# Side-chain swaps in a minibinder for TRANSPARENT TESTA 9-like protein

The target was the protein TRANSPARENT TESTA 9-like, from fabids.

Target sequence: MWLSFFRPLDRFSLQNFKYVVNELREIKVVDEHNKESVVDLLQSVVEIVTYGDKQDPMIFEYFMECQVLAEFLRVLKISRDSRIEIPLLQRFEHNDSKYG

Starting binder: SELEEMEEEIEKAKKELKDEIAEVKAKGAVLNEMIASMPPEDAEELKEELKELDKTIEMLEKLLKVSRKLIKKIRRARRELAEEEQ

Co-folded model of the target and the binder:
């Protein structure tokens, strides 16, 4: 993330928050190529909203008006499903020989 | 009013966060049971996913804490507005 190298003030701006949220909206699939950057985006939302609690009420307005929580949870579930649920279901299936 | 609508939306957000935290914690409990019933060499991937679930819970709890503070601020503002209209 190029923006993660900038000073904290730029990183916590409403403009950067809008950028991070727009990046989240574009995520439809999580795979090995993007899974770390997806986690970084999710963490950025939490950090920016936590900062906005004390410093910038415009961040909260954007959070509420633009369905940011819904996008956050949608992406979080896609990321979790690709890593955990499908492999877990395959491992619950068991027979007299291990997968074999 | 706008303050009333904001309060309702934050209450929905708070409920969704609490439900998601409960769901993720339940998945963590299932992972712990699976890890306990399998050979250690087979469990490494599941242990890594358990760590990711813990990070997820931390993120959600931070958002929930912010939501609780925001709803307190909105309720205070509504109370002060009602007092001024008397």
């Amino acid at each position: 993330m190029w923006l993660s190298f900038f000073r904290p003030l730029d990183r916590f701006s409403l403009q950067n928050f809008k950028y991070v949220v727009n990046e989240l909206r574009e995520i439809k699939v999580v795979d090995e190529h993007n899974k770390e950057s997806v986690v970084d985006l999710l963490q950025s939302v939490v950090e920016i909203v936590t900062y906005g609690d004390k410093q910038d009420p415009m961040i909260f307005e954007y959070f509420m008006e633009c369905q940011v929580l819904a996008e956050f949870l949608r992406v979080l579930k896609i990321s979790r499903d690709s890593r955990i649920e499908i492999p877990l279901l395959q491992r619950f299936e068991h027979n007299d020989s291990k997968y074999g | 009013s706008e303050l009333e609508e904001m309060e309702e939306e934050i209450e929905k957000a708070k409920k969704e966060l609490k439900d998601e935290i409960a769901e993720v914690k339940a998945k963590g409990a299932v992972l712990n049971e699976m890890i306990a019933s399998m050979p250690p060499e087979d469990a490494e991937e599941l242990k890594e996913e358990l760590k990711e679930l813990d990070k997820t819970i931390e993120m959600l709890e931070k958002l929930l804490k912010v939501s609780r503070k925001l709803i307190k601020k909105i309720r205070r503002a509504r109370r002060e507005l009602a007092e001024e209209e008397q």

All structures and outcomes here were predicted computationally, and none was tested by experiment.

## Trial 1: Leu31→Val/Glu52→Asp/Leu70→Trp

The predicted effect was positive, and this variant became the parent sequence, the base for further swaps. On the binder's second helix, Leu70 had touched only the target's Phe60, whereas the broad Trp ring also reached Val49, Asp53 and Phe63. Binder Asp52 formed a salt bridge with target Arg83, which Glu had only grazed, while Val31, on the first helix, nearly lost target Leu88. Fuller packing was a plausible cause, but no swap was isolated.

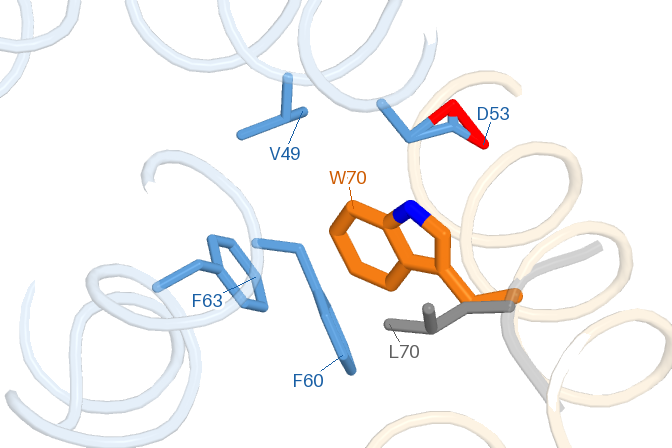
Binder Leu70→Trp beside target Val49, Asp53, Phe60 and Phe63, with the old side chain gray, the new one orange and target residues blue. Only one of the repeated predictions is pictured each time, with dashes for its possible hydrogen bonds; only those that persist from model to model count as bonds in the text.

## Trial 2: Asp42→Ser

This swap had a neutral predicted effect and was not kept. Asp42, early in the binder's second helix, had hydrogen-bonded to target Tyr99, and Ser made no lasting contact. That peripheral bond apparently mattered little.

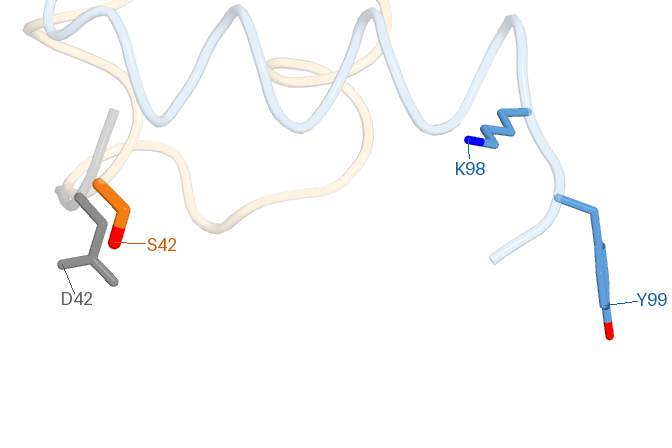
Binder Asp42→Ser with target Lys98 and Tyr99.

## Trial 3: Lys69→Arg

The prediction hardly moved, so the parent sequence stood. Both side chains formed a salt bridge from the second helix to target Asp53. Arg also packed against that residue, but either positive group seemed to serve.

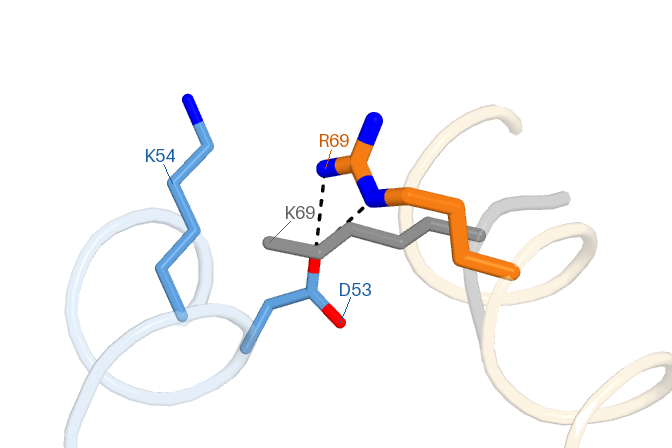
Binder Lys69→Arg near target Asp53 and Lys54.

## Trial 4: Ala13→Gly/Met38→Gly/Leu53→Phe

Together these swaps were neutral in the prediction and were dropped. Binder Leu53 had rested against target Arg80 and Ile84, while Phe only brushed Arg80. Gly38, in the binder's loop, gave up Met's contact with target Tyr99, and position 13 grazed target Leu69 as before. The lost contacts looked dispensable, though a new one between binder Glu9 and target Met64 may have compensated.

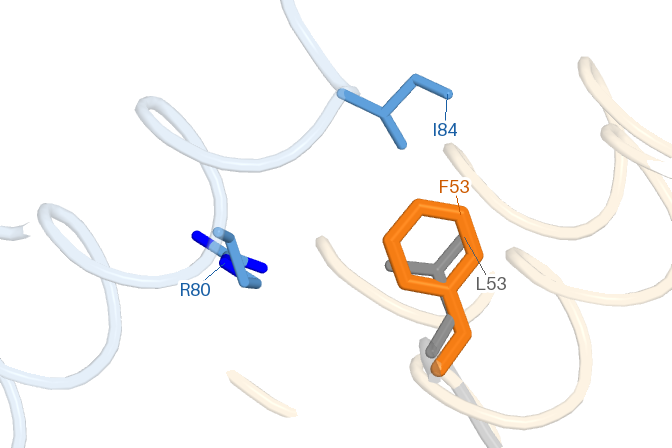
Binder Leu53→Phe with target Arg80 and Ile84.

## Trial 5: Leu17→Thr/Glu23→Asp/Lys73→Arg

Here the predicted effect was negative, and the parent sequence stayed. Two first-helix side chains became shorter: Thr17 scarcely reached target Leu69, where Leu had packed, and Asp23 lost Glu's salt bridge to target Arg80. Binder Arg73 kept the bridge to target Asp53, but binder Lys69 lost its own. Reduced reach may explain the result, although the swaps could not be judged separately.

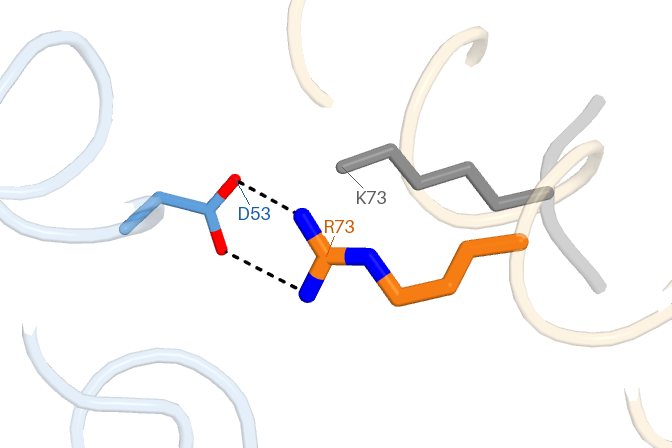
Binder Lys73→Arg beside target Asp53.

## Trial 6: Leu60→Phe

This swap had a strongly negative predicted effect and was discarded. The new ring, in the middle of the second helix, still met target Leu76, but the binder shifted. Its Leu17 left target Leu69, its Glu20 came off target Leu73, and its Asp52 lost the bridge to target Arg83. The space that held Leu was probably too tight for Phe.

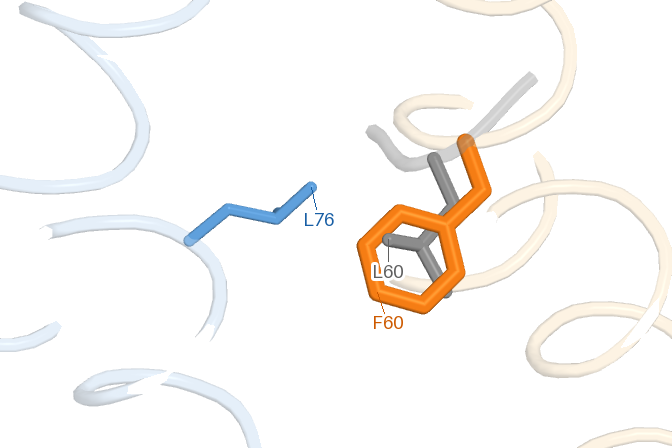
Binder Leu60→Phe at target Leu76, with the old binder superimposed on the new pose.

## Trial 7: Glu16→Met

A positive predicted effect made this variant the new parent sequence. From the first helix, Glu16 had only skimmed the target's Leu69 and Leu73. Met packed against both and against Ala70. A flexible, nonpolar chain likely suited this hydrophobic patch better than a carboxylate, which is costly to remove from water.

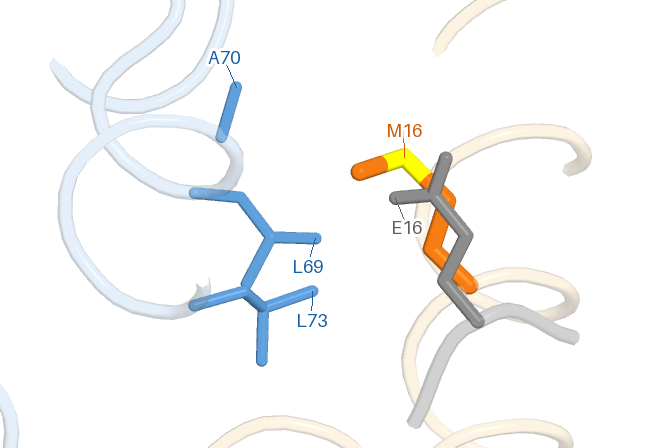
Binder Glu16→Met with target Leu69, Ala70 and Leu73.

## Trial 8: Glu20→Arg/Glu49→Arg/Leu53→Glu

The combination was negative in the prediction and was set aside. Binder Glu20 had formed salt bridges with target Lys77 and Arg80. Arg lost both, though it still packed on target Leu73 and hydrogen-bonded to its backbone. Binder Arg49 traded target Ile84 for Pro87 and the backbone of Arg83, and binder Glu53 gained bridges to Arg80 and Arg83. Bringing positive charges to a basic surface may have outweighed those gains.

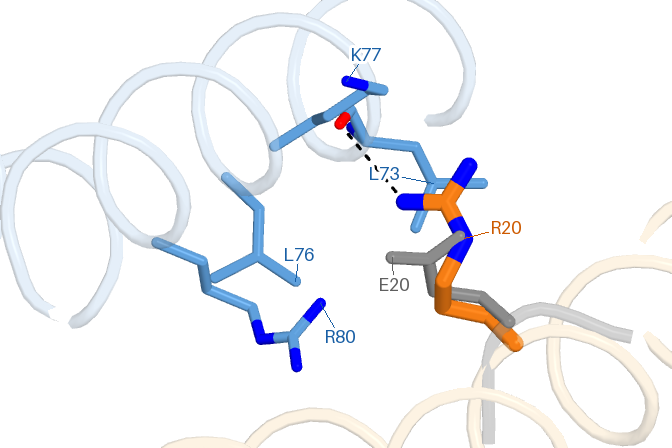
Binder Glu20→Arg near target Leu73, Leu76, Lys77 and Arg80.

## Trial 9: Met16→Trp/Lys27→Gln/Leu46→Glu

The predicted effect was strongly negative, leaving the parent sequence in place. Binder Trp16 touched the same target residues as Met, and Gln27 exchanged a salt bridge with target Glu85 and a repulsion from Arg80 for a hydrogen bond to Arg80. Binder Glu46 lost Leu's packing on target Leu88. That loss or the bulk of Trp could have contributed, but the contacts did not clearly explain so large a drop.

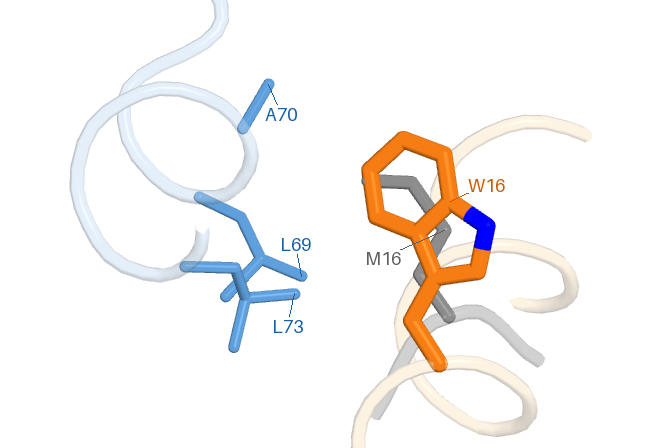
Binder Met16→Trp against target Leu69, Ala70 and Leu73.

## Trial 10: Ala13→Leu/Met34→Arg/Leu63→Arg

These swaps were rejected after a strongly negative predicted effect. The binder could no longer be placed reliably, so its new contacts were unknown. Previously, binder Leu63 had sat among target Val46, Val49, Phe63 and Phe72, Met34 against target Leu88 and Phe92, and Ala13 against target Met64. Putting charges into two hydrophobic sites was a likely cause, and Leu13 may have added crowding.

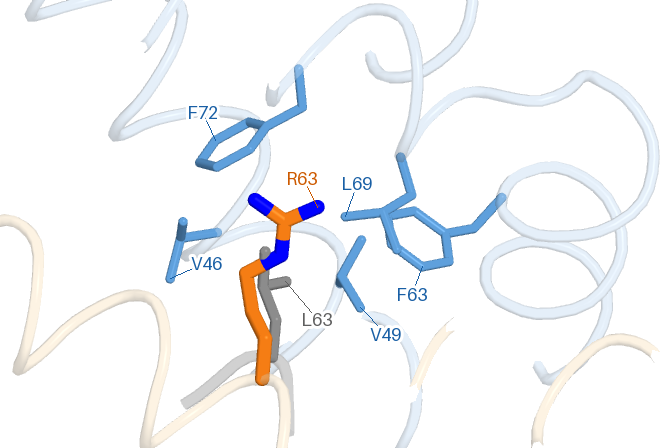
Binder Leu63→Arg, with the variant superimposed on the earlier pose, among target Val46, Val49, Phe63, Leu69 and Phe72.

## Trial 11: Glu20→Met

On its own, this swap had a negative predicted effect, and it was not kept. Met retained contact with target Leu73 but could not form Glu's salt bridges to Lys77 and Arg80. Nearby, binder Met16 slipped off target Leu69 and Ala70. The acid seemed to help hold the first helix in position.

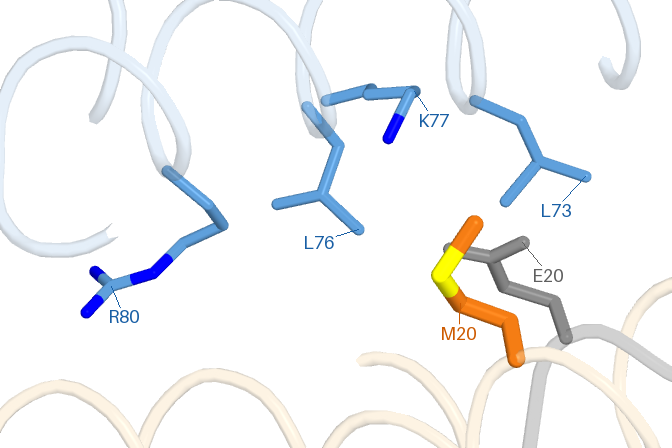
Binder Glu20→Met with target Leu73, Leu76, Lys77 and Arg80.

## Trial 12: Glu9→Asn/Glu49→Pro/Leu53→Thr

The net predicted effect was negligible, and the parent sequence remained. Binder Asn9 grazed target Met64 and Pro49 packed on target Ile84, as their predecessors had, although proline usually strains a helix. Binder Thr53 replaced packing on target Arg80 with a hydrogen bond. Binder Glu20 lost its bridge to Arg80 but kept the one to Lys77, suggesting that a partial loss could be tolerated.

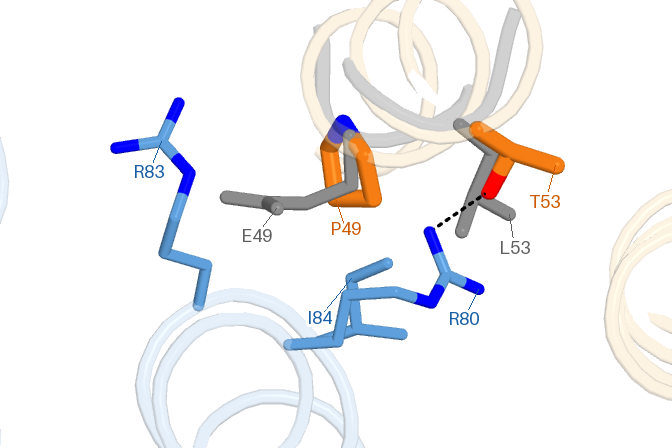
Binder Glu49→Pro/Leu53→Thr near target Arg80, Arg83 and Ile84.

## Trial 13: Met38→Tyr

No clear predicted effect followed, so the swap was dropped. In this parent sequence, the loop residue Met38 only brushed target Arg91. Tyr packed on target Phe92 and hydrogen-bonded to Asp96. As with Gly earlier, changing the loop's contacts seemed to count for little.

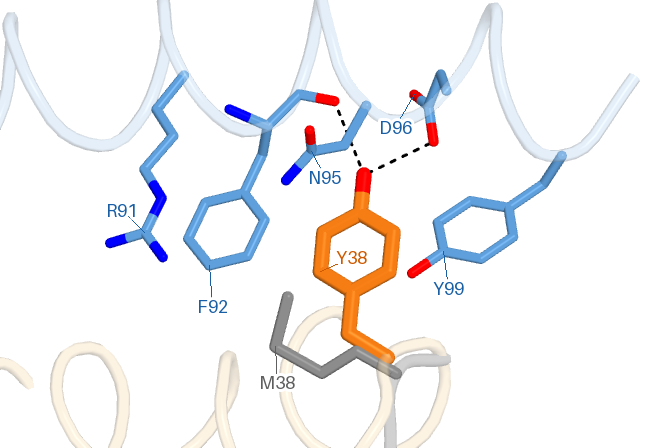
Binder Met38→Tyr with target Arg91, Phe92, Asn95, Asp96 and Tyr99.

## Trial 14: Glu49→Ile

The parent sequence stood again, as the predicted effect was neutral. Ile kept Glu's contact with target Ile84 and added Leu88, while binder Leu53, one turn along the second helix, came off target Arg80. The packing may have been redistributed more than improved.

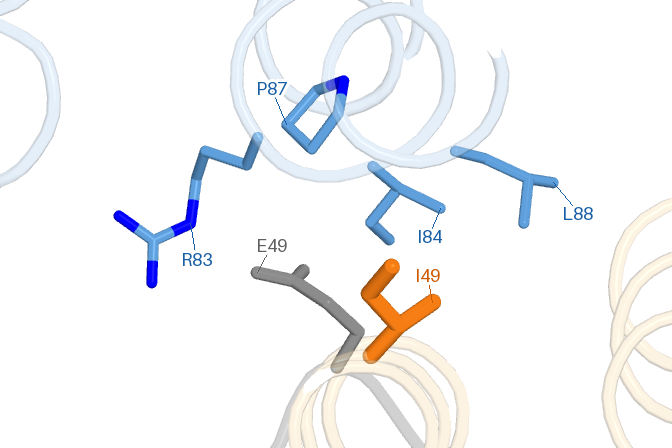
Binder Glu49→Ile beside target Arg83, Ile84, Pro87 and Leu88.

## Trial 15: Glu20→Tyr

The prediction turned strongly negative, and the swap was discarded. Tyr packed on target Leu73, Leu76 and Lys77 and hydrogen-bonded to Arg80, but both salt bridges disappeared. As with Arg and Met here, binder Ala13 lost target Met64 and binder Met16 lost target Ala70. Extra packing apparently could not replace the negative charge.

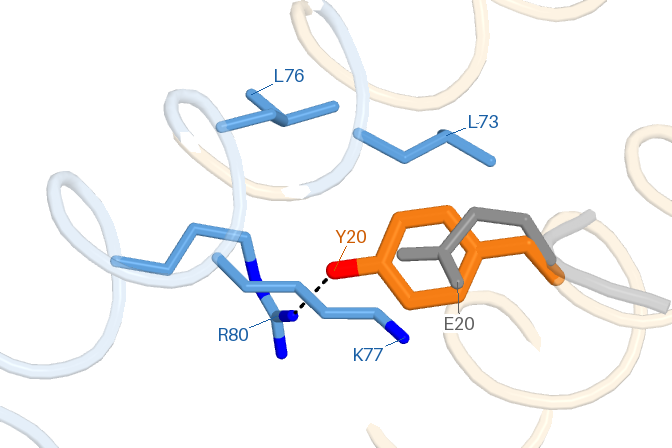
Binder Glu20→Tyr among target Leu73, Leu76, Lys77 and Arg80.

## Trial 16: Thr56→Asp

This swap's predicted effect was positive, and it entered the parent sequence. Asp preserved Thr's contact from the second helix to target Leu76 and added a salt bridge to target Arg83. Binder Glu49 also gained a bridge to that arginine. A short acid probably fitted because it complemented the charge without crowding Leu76.

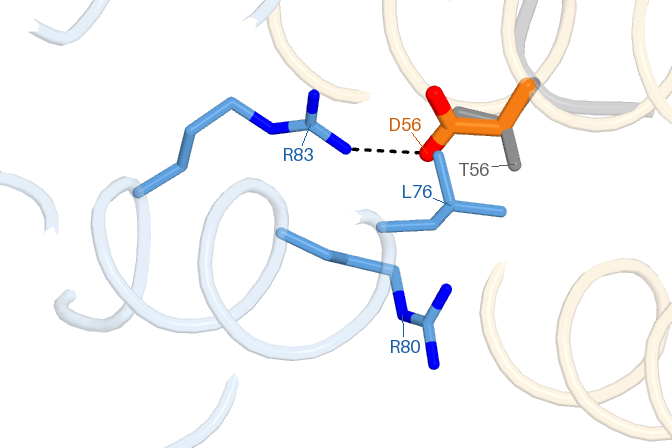
Binder Thr56→Asp with target Leu76, Arg80 and Arg83.

## Trial 17: Asp52→Glu

Restoring the original residue was neutral in the prediction, and Asp stayed. Glu still packed against target Arg83 but lost the salt bridge. With binder Glu49 and Asp56 already paired to that arginine in the parent sequence, this bridge may have been redundant.

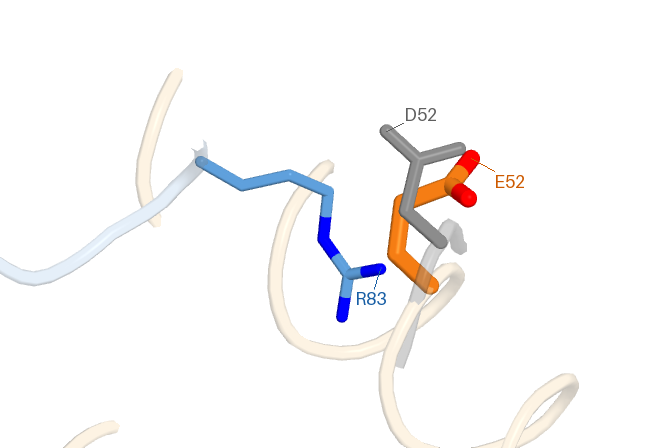
Binder Asp52→Glu beside target Arg83.

## The final design

The best design came from trial 16 and carried Glu16→Met/Leu31→Val/Glu52→Asp/Thr56→Asp/Leu70→Trp. Relative to the start, the predicted effect was strongly positive, and the interface was modelled with confidence.

Final binder: SELEEMEEEIEKAKKMLKDEIAEVKAKGAVVNEMIASMPPEDAEELKEELKDLDKDIEMLEKLLKVSRKWIKKIRRARRELAEEEQ

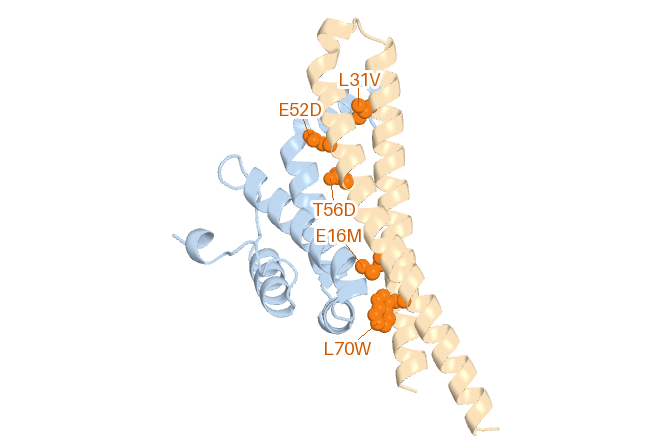
The final complex, with the target pale blue, the binder pale orange and side chains that differ from the start as orange spheres.

## What this target wants from a binder

The predictions favored a hydrophobic core flanked by acids. On the binder's second helix, Met59, Leu63 and Val66 covered the target surface around Val46, Val49 and Phe72, and Leu60 met Leu76. Binder Trp70 lay against target Pro57 and Phe60 and hydrogen-bonded to Asp53, though it was never tried alone. On the first helix, Ile10 and Ala13 met target Met64, while Met16 and Leu17 covered the patch around target Leu69.

Negative charge was favored at binder position 20, facing target Lys77 and Arg80, and at 56, facing target Arg83. Binder positions 38, 42, 49, 52, 53 and 69 tolerated at least some swaps without gain.

The predictions argued most clearly against removing the acid at binder position 20 or enlarging Leu60 to Phe. With less certainty, because the swaps came in groups, they also disfavored charges at binder positions 34, 46 and 63, bulk at 13 and 16, and shorter side chains at 17 and 23.